# Recognition of a phage holin by a helical minibinder

The surface that this minibinder covers on a phage holin is helical and largely hydrophobic. Leucines, isoleucines and alanines make up much of it, interspersed with aromatic rings and some charged and polar side chains.

Target sequence: MWDITANIISVLLPLLTAFAGWAAAKLRTSGKRDRALEAGVKMMLRERIIDLGMHYIDRQEIPPFALETIKGMHAAYIELGDGDRSVSIIVERCKNLPIVNGG

Starting binder sequence: SEDEFFARQFIFLLKLLLTLLRPLAEAFEKNEEADEGTETAIEGISEIIALTEALIEEFPEIASPEFEELIEELKEIRERFEEILRRHRRRRQ

The 93-residue binder engages this surface mainly through two helices. Helix 1 lies against the target from I9 to L27 and also reaches later target residues, including M44, R48, L52 and F65. Helix 2 follows the target from W22 back to I8.

All structures and effects on binding described here come from calculation, not experiment. Each variant carries one or more replacements in the binder and is compared with the parent, the best design up to that point.

## 1. A41→L + G44→V

The variant A41→L + G44→V is a poorer predicted binder than the starting design, which remains the parent. In helix 2, A41 rests against target W22 and G44 grazes target F19. The variant cannot be placed reliably on the target, so its contacts offer no explanation, and neither replacement can be blamed alone.

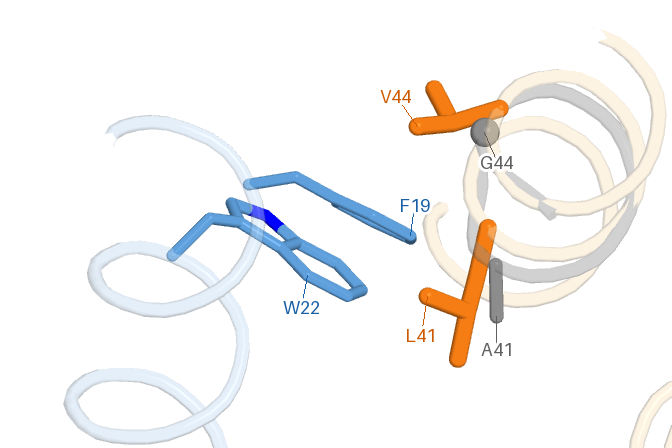
A41→L + G44→V laid onto the parent's pose near target F19 and W22, with old side chains gray, new ones orange and target residues blue. Throughout, dashed lines are the polar contacts of just the one model drawn; the text counts only contacts that most of the models share.

## 2. G37→D

G37→D is predicted to improve binding, and this variant becomes the parent. The helix 2 glycine only brushes target W22 and K26, whereas aspartate packs against both and forms a salt bridge with the lysine. Filling the space with a complementary charge probably accounts for the gain, although binder R8 now also sits near the like-charged target R48.

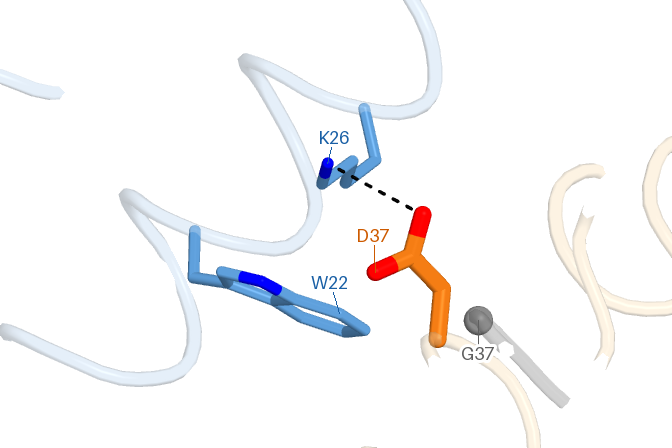
G37→D beside target W22 and K26.

## 3. F6→K

F6→K leaves predicted binding about the same and is not kept. Like the phenylalanine, lysine at this helix 1 position lies against target I9 and F65, and it adds a hydrogen bond to the backbone of target G103. Its long aliphatic stem may stand in for the ring.

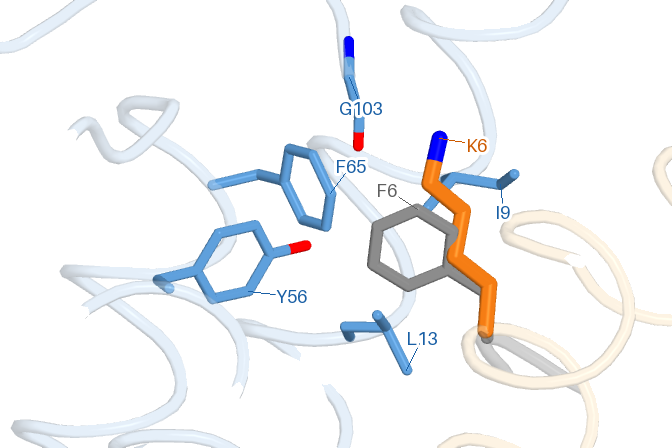
F6→K with target I9, L13, Y56, F65 and G103.

## 4. F10→R

The calculation is indifferent to F10→R, so the parent stands. In helix 1, F10 packs against target L12, L13 and L16, while arginine only skims that patch. New contacts elsewhere, including binder L13 with target T17 and binder L21 with target F19, may offset the loss.

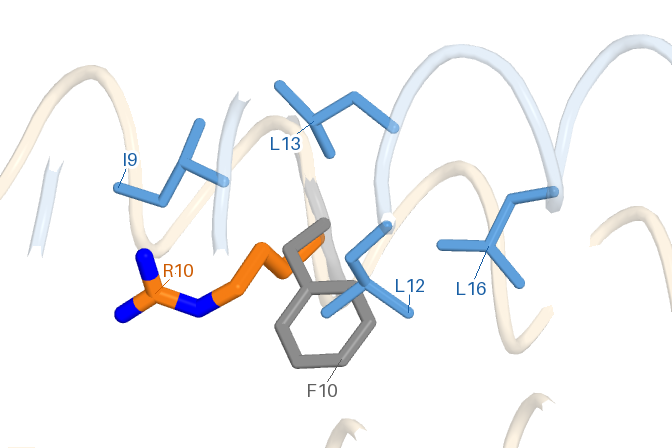
F10→R facing target I9, L12, L13 and L16.

## 5. I45→Y

I45→Y is strongly disfavored by the calculation and is discarded. The parent's isoleucine, in helix 2, sits against target F19, but with tyrosine no dependable binding arrangement emerges. A plausible reading is that this site suits a compact hydrocarbon better than a long, rigid ring with a polar tip.

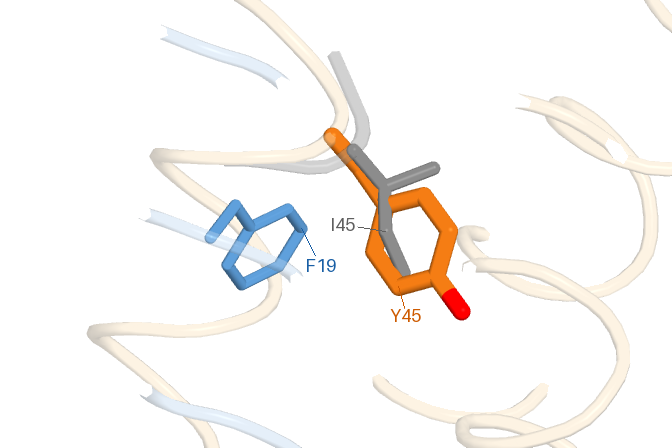
I45→Y next to target F19.

## 6. P23→A

With P23→A, the binder performs much like the parent in silico, and proline stays. This helix 1 residue contacts target L27 and L37, whereas alanine reaches only L27. Alanine generally suits a helix better, but that brings no net predicted benefit here.

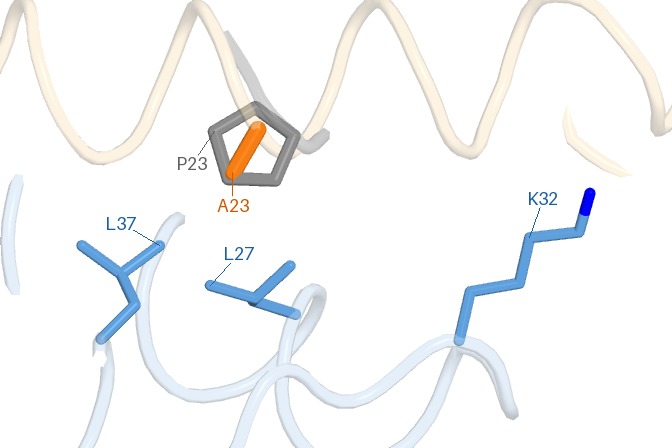
P23→A near target L27, K32 and L37.

## 7. E58→V

E58→V makes little difference to predicted binding and is not adopted. At the end of helix 2, glutamate lies against target I4 and I8; valine meets target I4 and T5. The hydrophobic side chain appears to shift the contact without improving it.

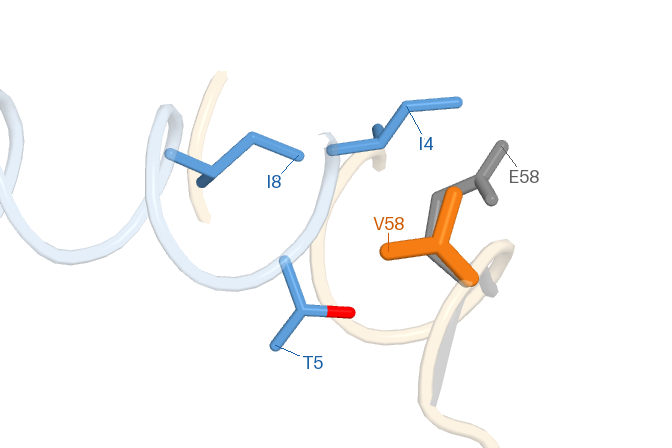
E58→V alongside target I4, T5 and I8.

## 8. D3→A

D3→A is neither favored nor disfavored by the calculation, leaving the parent unchanged. Near the start of helix 1, aspartate touches target W2, while alanine has no persistent target partner. This peripheral contact seems to contribute little.

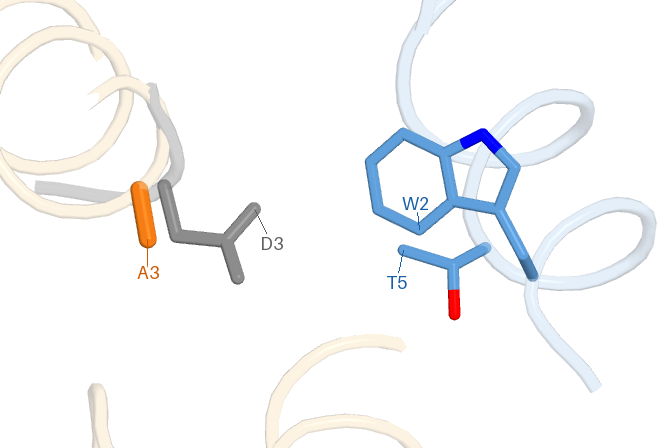
D3→A near target W2 and T5.

## 9. L17→V

The L17→V variant is a comparable predicted binder and is set aside. The shorter side chain in helix 1 keeps target F19 and A20 but no longer reaches target L16. Other residues may compensate, as binder L21 and I48 both gain contact with target F19.

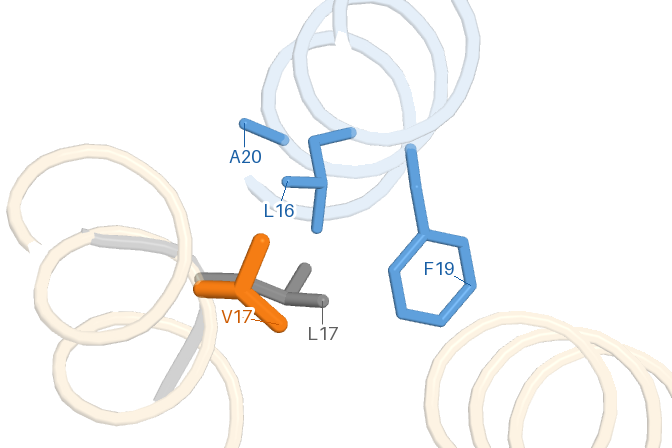
L17→V with target L16, F19 and A20.

## 10. L55→M

Predicted binding holds steady with L55→M, and leucine is retained. In helix 2, leucine rests on target I8, and the flexible methionine extends to target L12 as well. Either hydrophobic side chain appears adequate, and the longer reach earns no clear advantage.

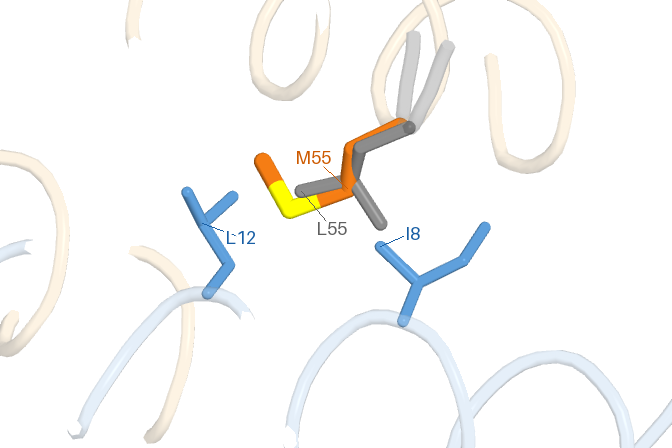
L55→M beside target I8 and L12.

## 11. Q9→D + A41→V

Together, Q9→D + A41→V roughly match the parent in silico, and neither is kept. Aspartate in helix 1 preserves the glutamine's contact with target L52 and adds a salt bridge to target R48. Valine in helix 2 retains target W22 and gains target F19. However, binder L24 and F28 lose contact with target W22, and binder E2 loses its hydrogen bond to target H55, so gains and losses may cancel.

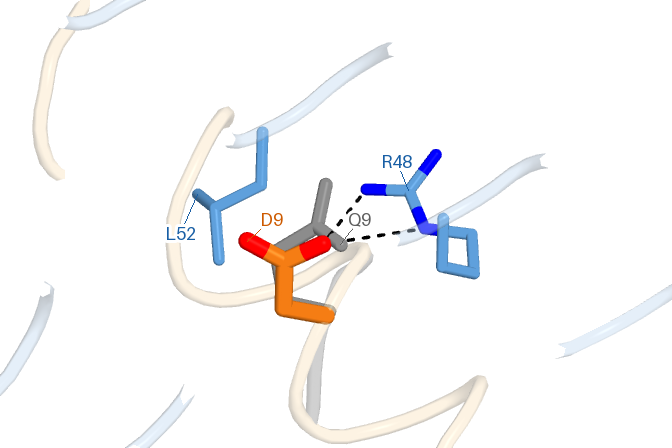
Q9→D with target R48 and L52.

## 12. E26→L + F59→L

E26→L + F59→L is predicted to impair binding severely, and the parent stays. There, E26 in helix 1 forms a salt bridge with target K32, and F59, in the loop after helix 2, touches target M1. The variant yields no trustworthy model of the complex, leaving open whether one replacement or the combination is responsible.

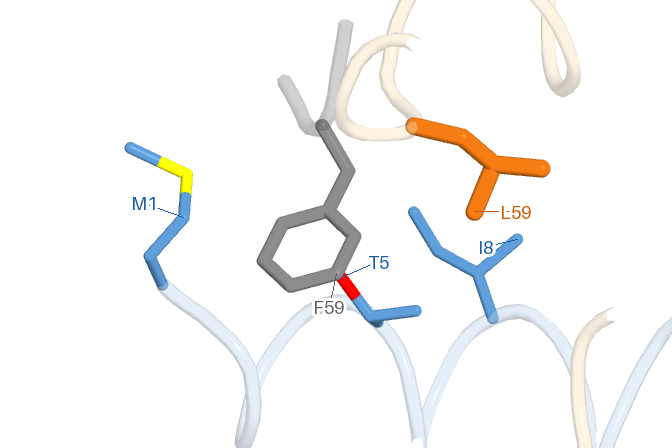
F59→L near target M1, T5 and I8.

## 13. L24→Y

L24→Y gives a much poorer predicted binder and is rejected. This helix 1 leucine nestles among target W22, A23, K26 and L27, while the tyrosine variant cannot be positioned with confidence. The site may be too closely fitted for a larger, flat ring bearing a hydroxyl.

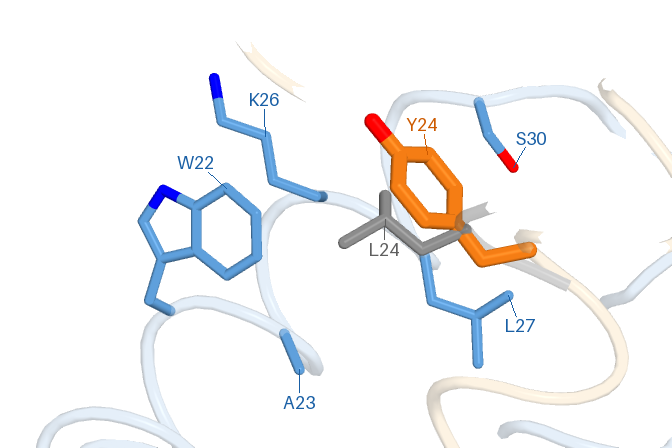
L24→Y among target W22, A23, K26, L27 and S30.

## 14. E26→Y + G44→W

The pair E26→Y + G44→W has little net effect on computed binding and is not carried forward. Tyrosine gives up the salt bridge to target K32 and finds no steady partner. Tryptophan packs against target A18, F19 and W22, where glycine hardly made contact. Binder position 44 evidently has room for bulk, though the two replacements could be either individually neutral or mutually offsetting.

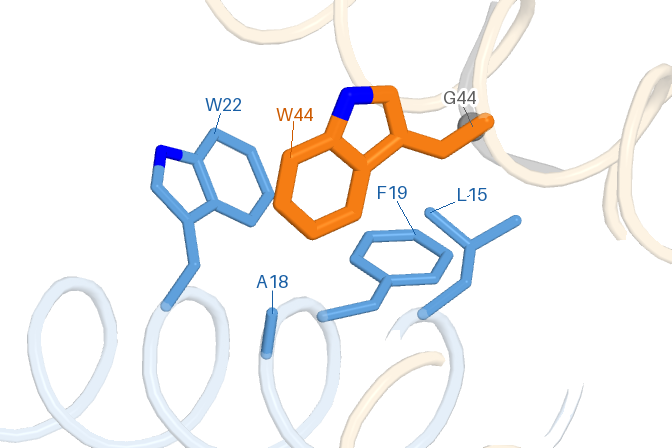
G44→W with target L15, A18, F19 and W22.

## 15. F6→K + T19→I

F6→K + T19→I comes out about level with the parent in the calculation and does not displace it. This time lysine keeps the phenylalanine's contact with target F65 but not with target I9. Further along helix 1, threonine only grazes target L37 and V41, while isoleucine settles against target M44. Packing seems to be redistributed more than improved.

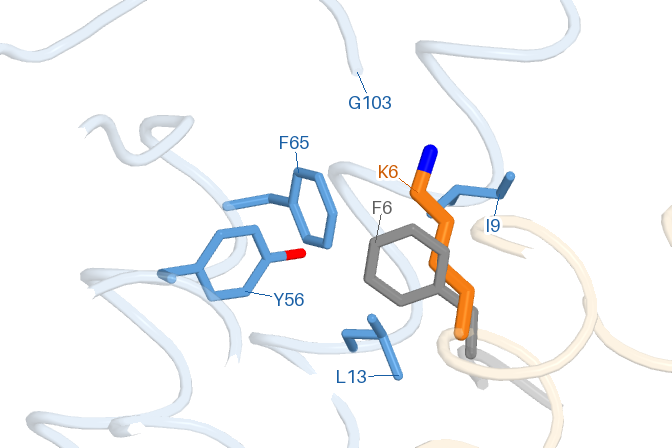
F6→K shown with target I9, L13, Y56, F65 and G103.

## 16. F12→Q

F12→Q outperforms the parent in silico by a wide margin and joins G37→D in the new parent. The helix 1 phenylalanine contacts target M44, L45 and R48, of which glutamine keeps only R48. A smaller polar side chain may be a better neighbor for that arginine, and the like-charge approach of binder R8 to target R48 also disappears. That approach vanishes in variants 3 and 8 without benefit, however, so the contacts do not fully explain so large a gain.

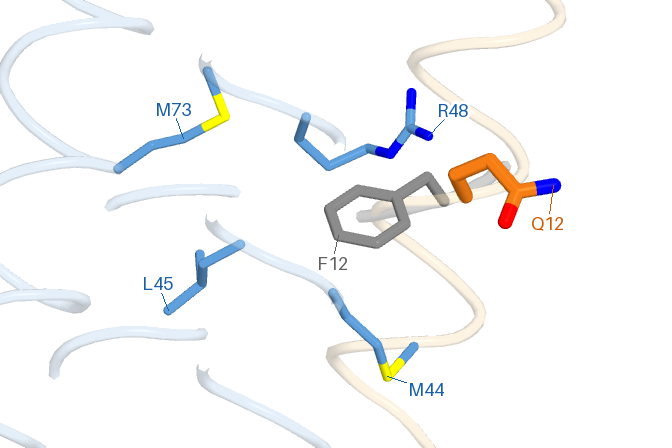
F12→Q facing target M44, L45, R48 and M73.

## 17. D37→V

D37→V underperforms badly in silico, so aspartate is retained. Valine still packs against target W22 and K26 but cannot form the salt bridge, and binder L24 and F28 lose contact with target W22. Since aspartate is favored over both glycine and valine, its charge probably matters more than simply filling the space.

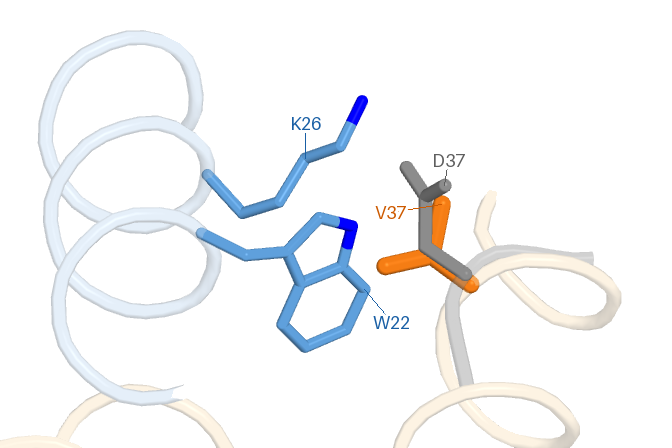
D37→V beside target W22 and K26.

## 18. F6→Q + F10→I

The calculation favors F6→Q + F10→I, and both helix 1 replacements are carried forward. In the parent, F6 touches target L13 and F65; glutamine lies against target I9 and F65 and hydrogen-bonds to target Y56. Isoleucine keeps the contacts of F10 with target L12, L13 and L16 and adds target I9. Binder E2 also gains a hydrogen bond to target Y56. Polar pairing alongside preserved hydrophobic packing may explain the improvement, but neither replacement can be credited separately.

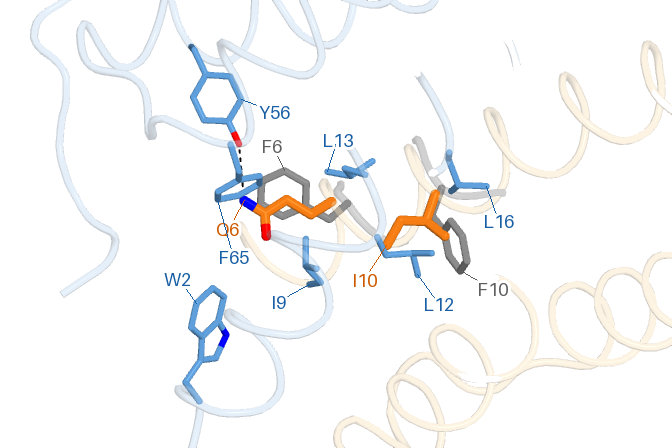
F6→Q + F10→I with target W2, I9, L12, L13, L16, Y56 and F65.

## The resulting design

The best design of the series is variant 18, which carries F6→Q + F10→I + F12→Q + G37→D. It is a far better predicted binder than the starting design, and its interface is modelled with confidence.

Final binder sequence: SEDEFQARQIIQLLKLLLTLLRPLAEAFEKNEEADEDTETAIEGISEIIALTEALIEEFPEIASPEFEELIEELKEIRERFEEILRRHRRRRQ

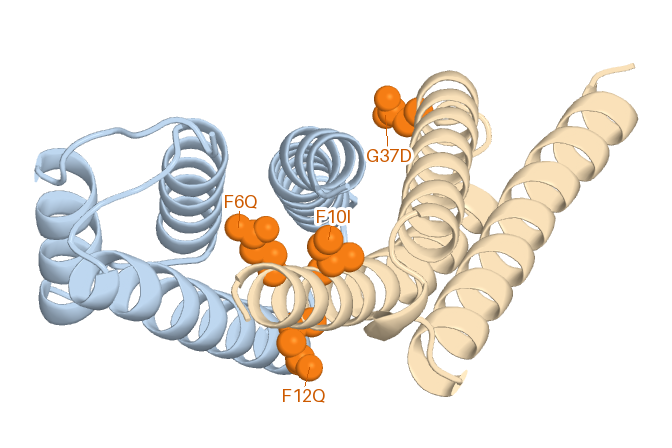
The whole final complex, with the target pale blue, the binder pale orange and the side chains that differ from the start as orange spheres.

## What this target wants from a binder

The predictions favor a mostly aliphatic face along the target's hydrophobic stretch from I8 to L27. Binder I10, L13, L14, L17, L20 and L24 supply it from helix 1, and A41, I45, I48, L51 and L55 from helix 2. Binder L16 extends this face to target V41, M44 and L45.

Where the target presents charged or polar groups, the predictions favor polar partners. The clearest preferences are aspartate at binder position 37, paired with target K26, and glutamine at position 12, beside target R48. Glutamine at position 6, next to target Y56, is favored in combination with isoleucine at position 10. In the final model, binder E2 also bonds to target H55, Y56 and R59, and binder Q9 to target R48 and D51.

The calculations argue against tyrosine at binder position 24 or 45, valine at 37 and phenylalanine at 12, as well as the pairs A41→L + G44→V and E26→L + F59→L. Binder positions 3, 17, 23, 55 and 58 tolerate the replacements tried without predicted gain. Overall, the predictions favor keeping the fitted aliphatic contacts and matching the target's polar side chains over simply adding hydrophobic bulk.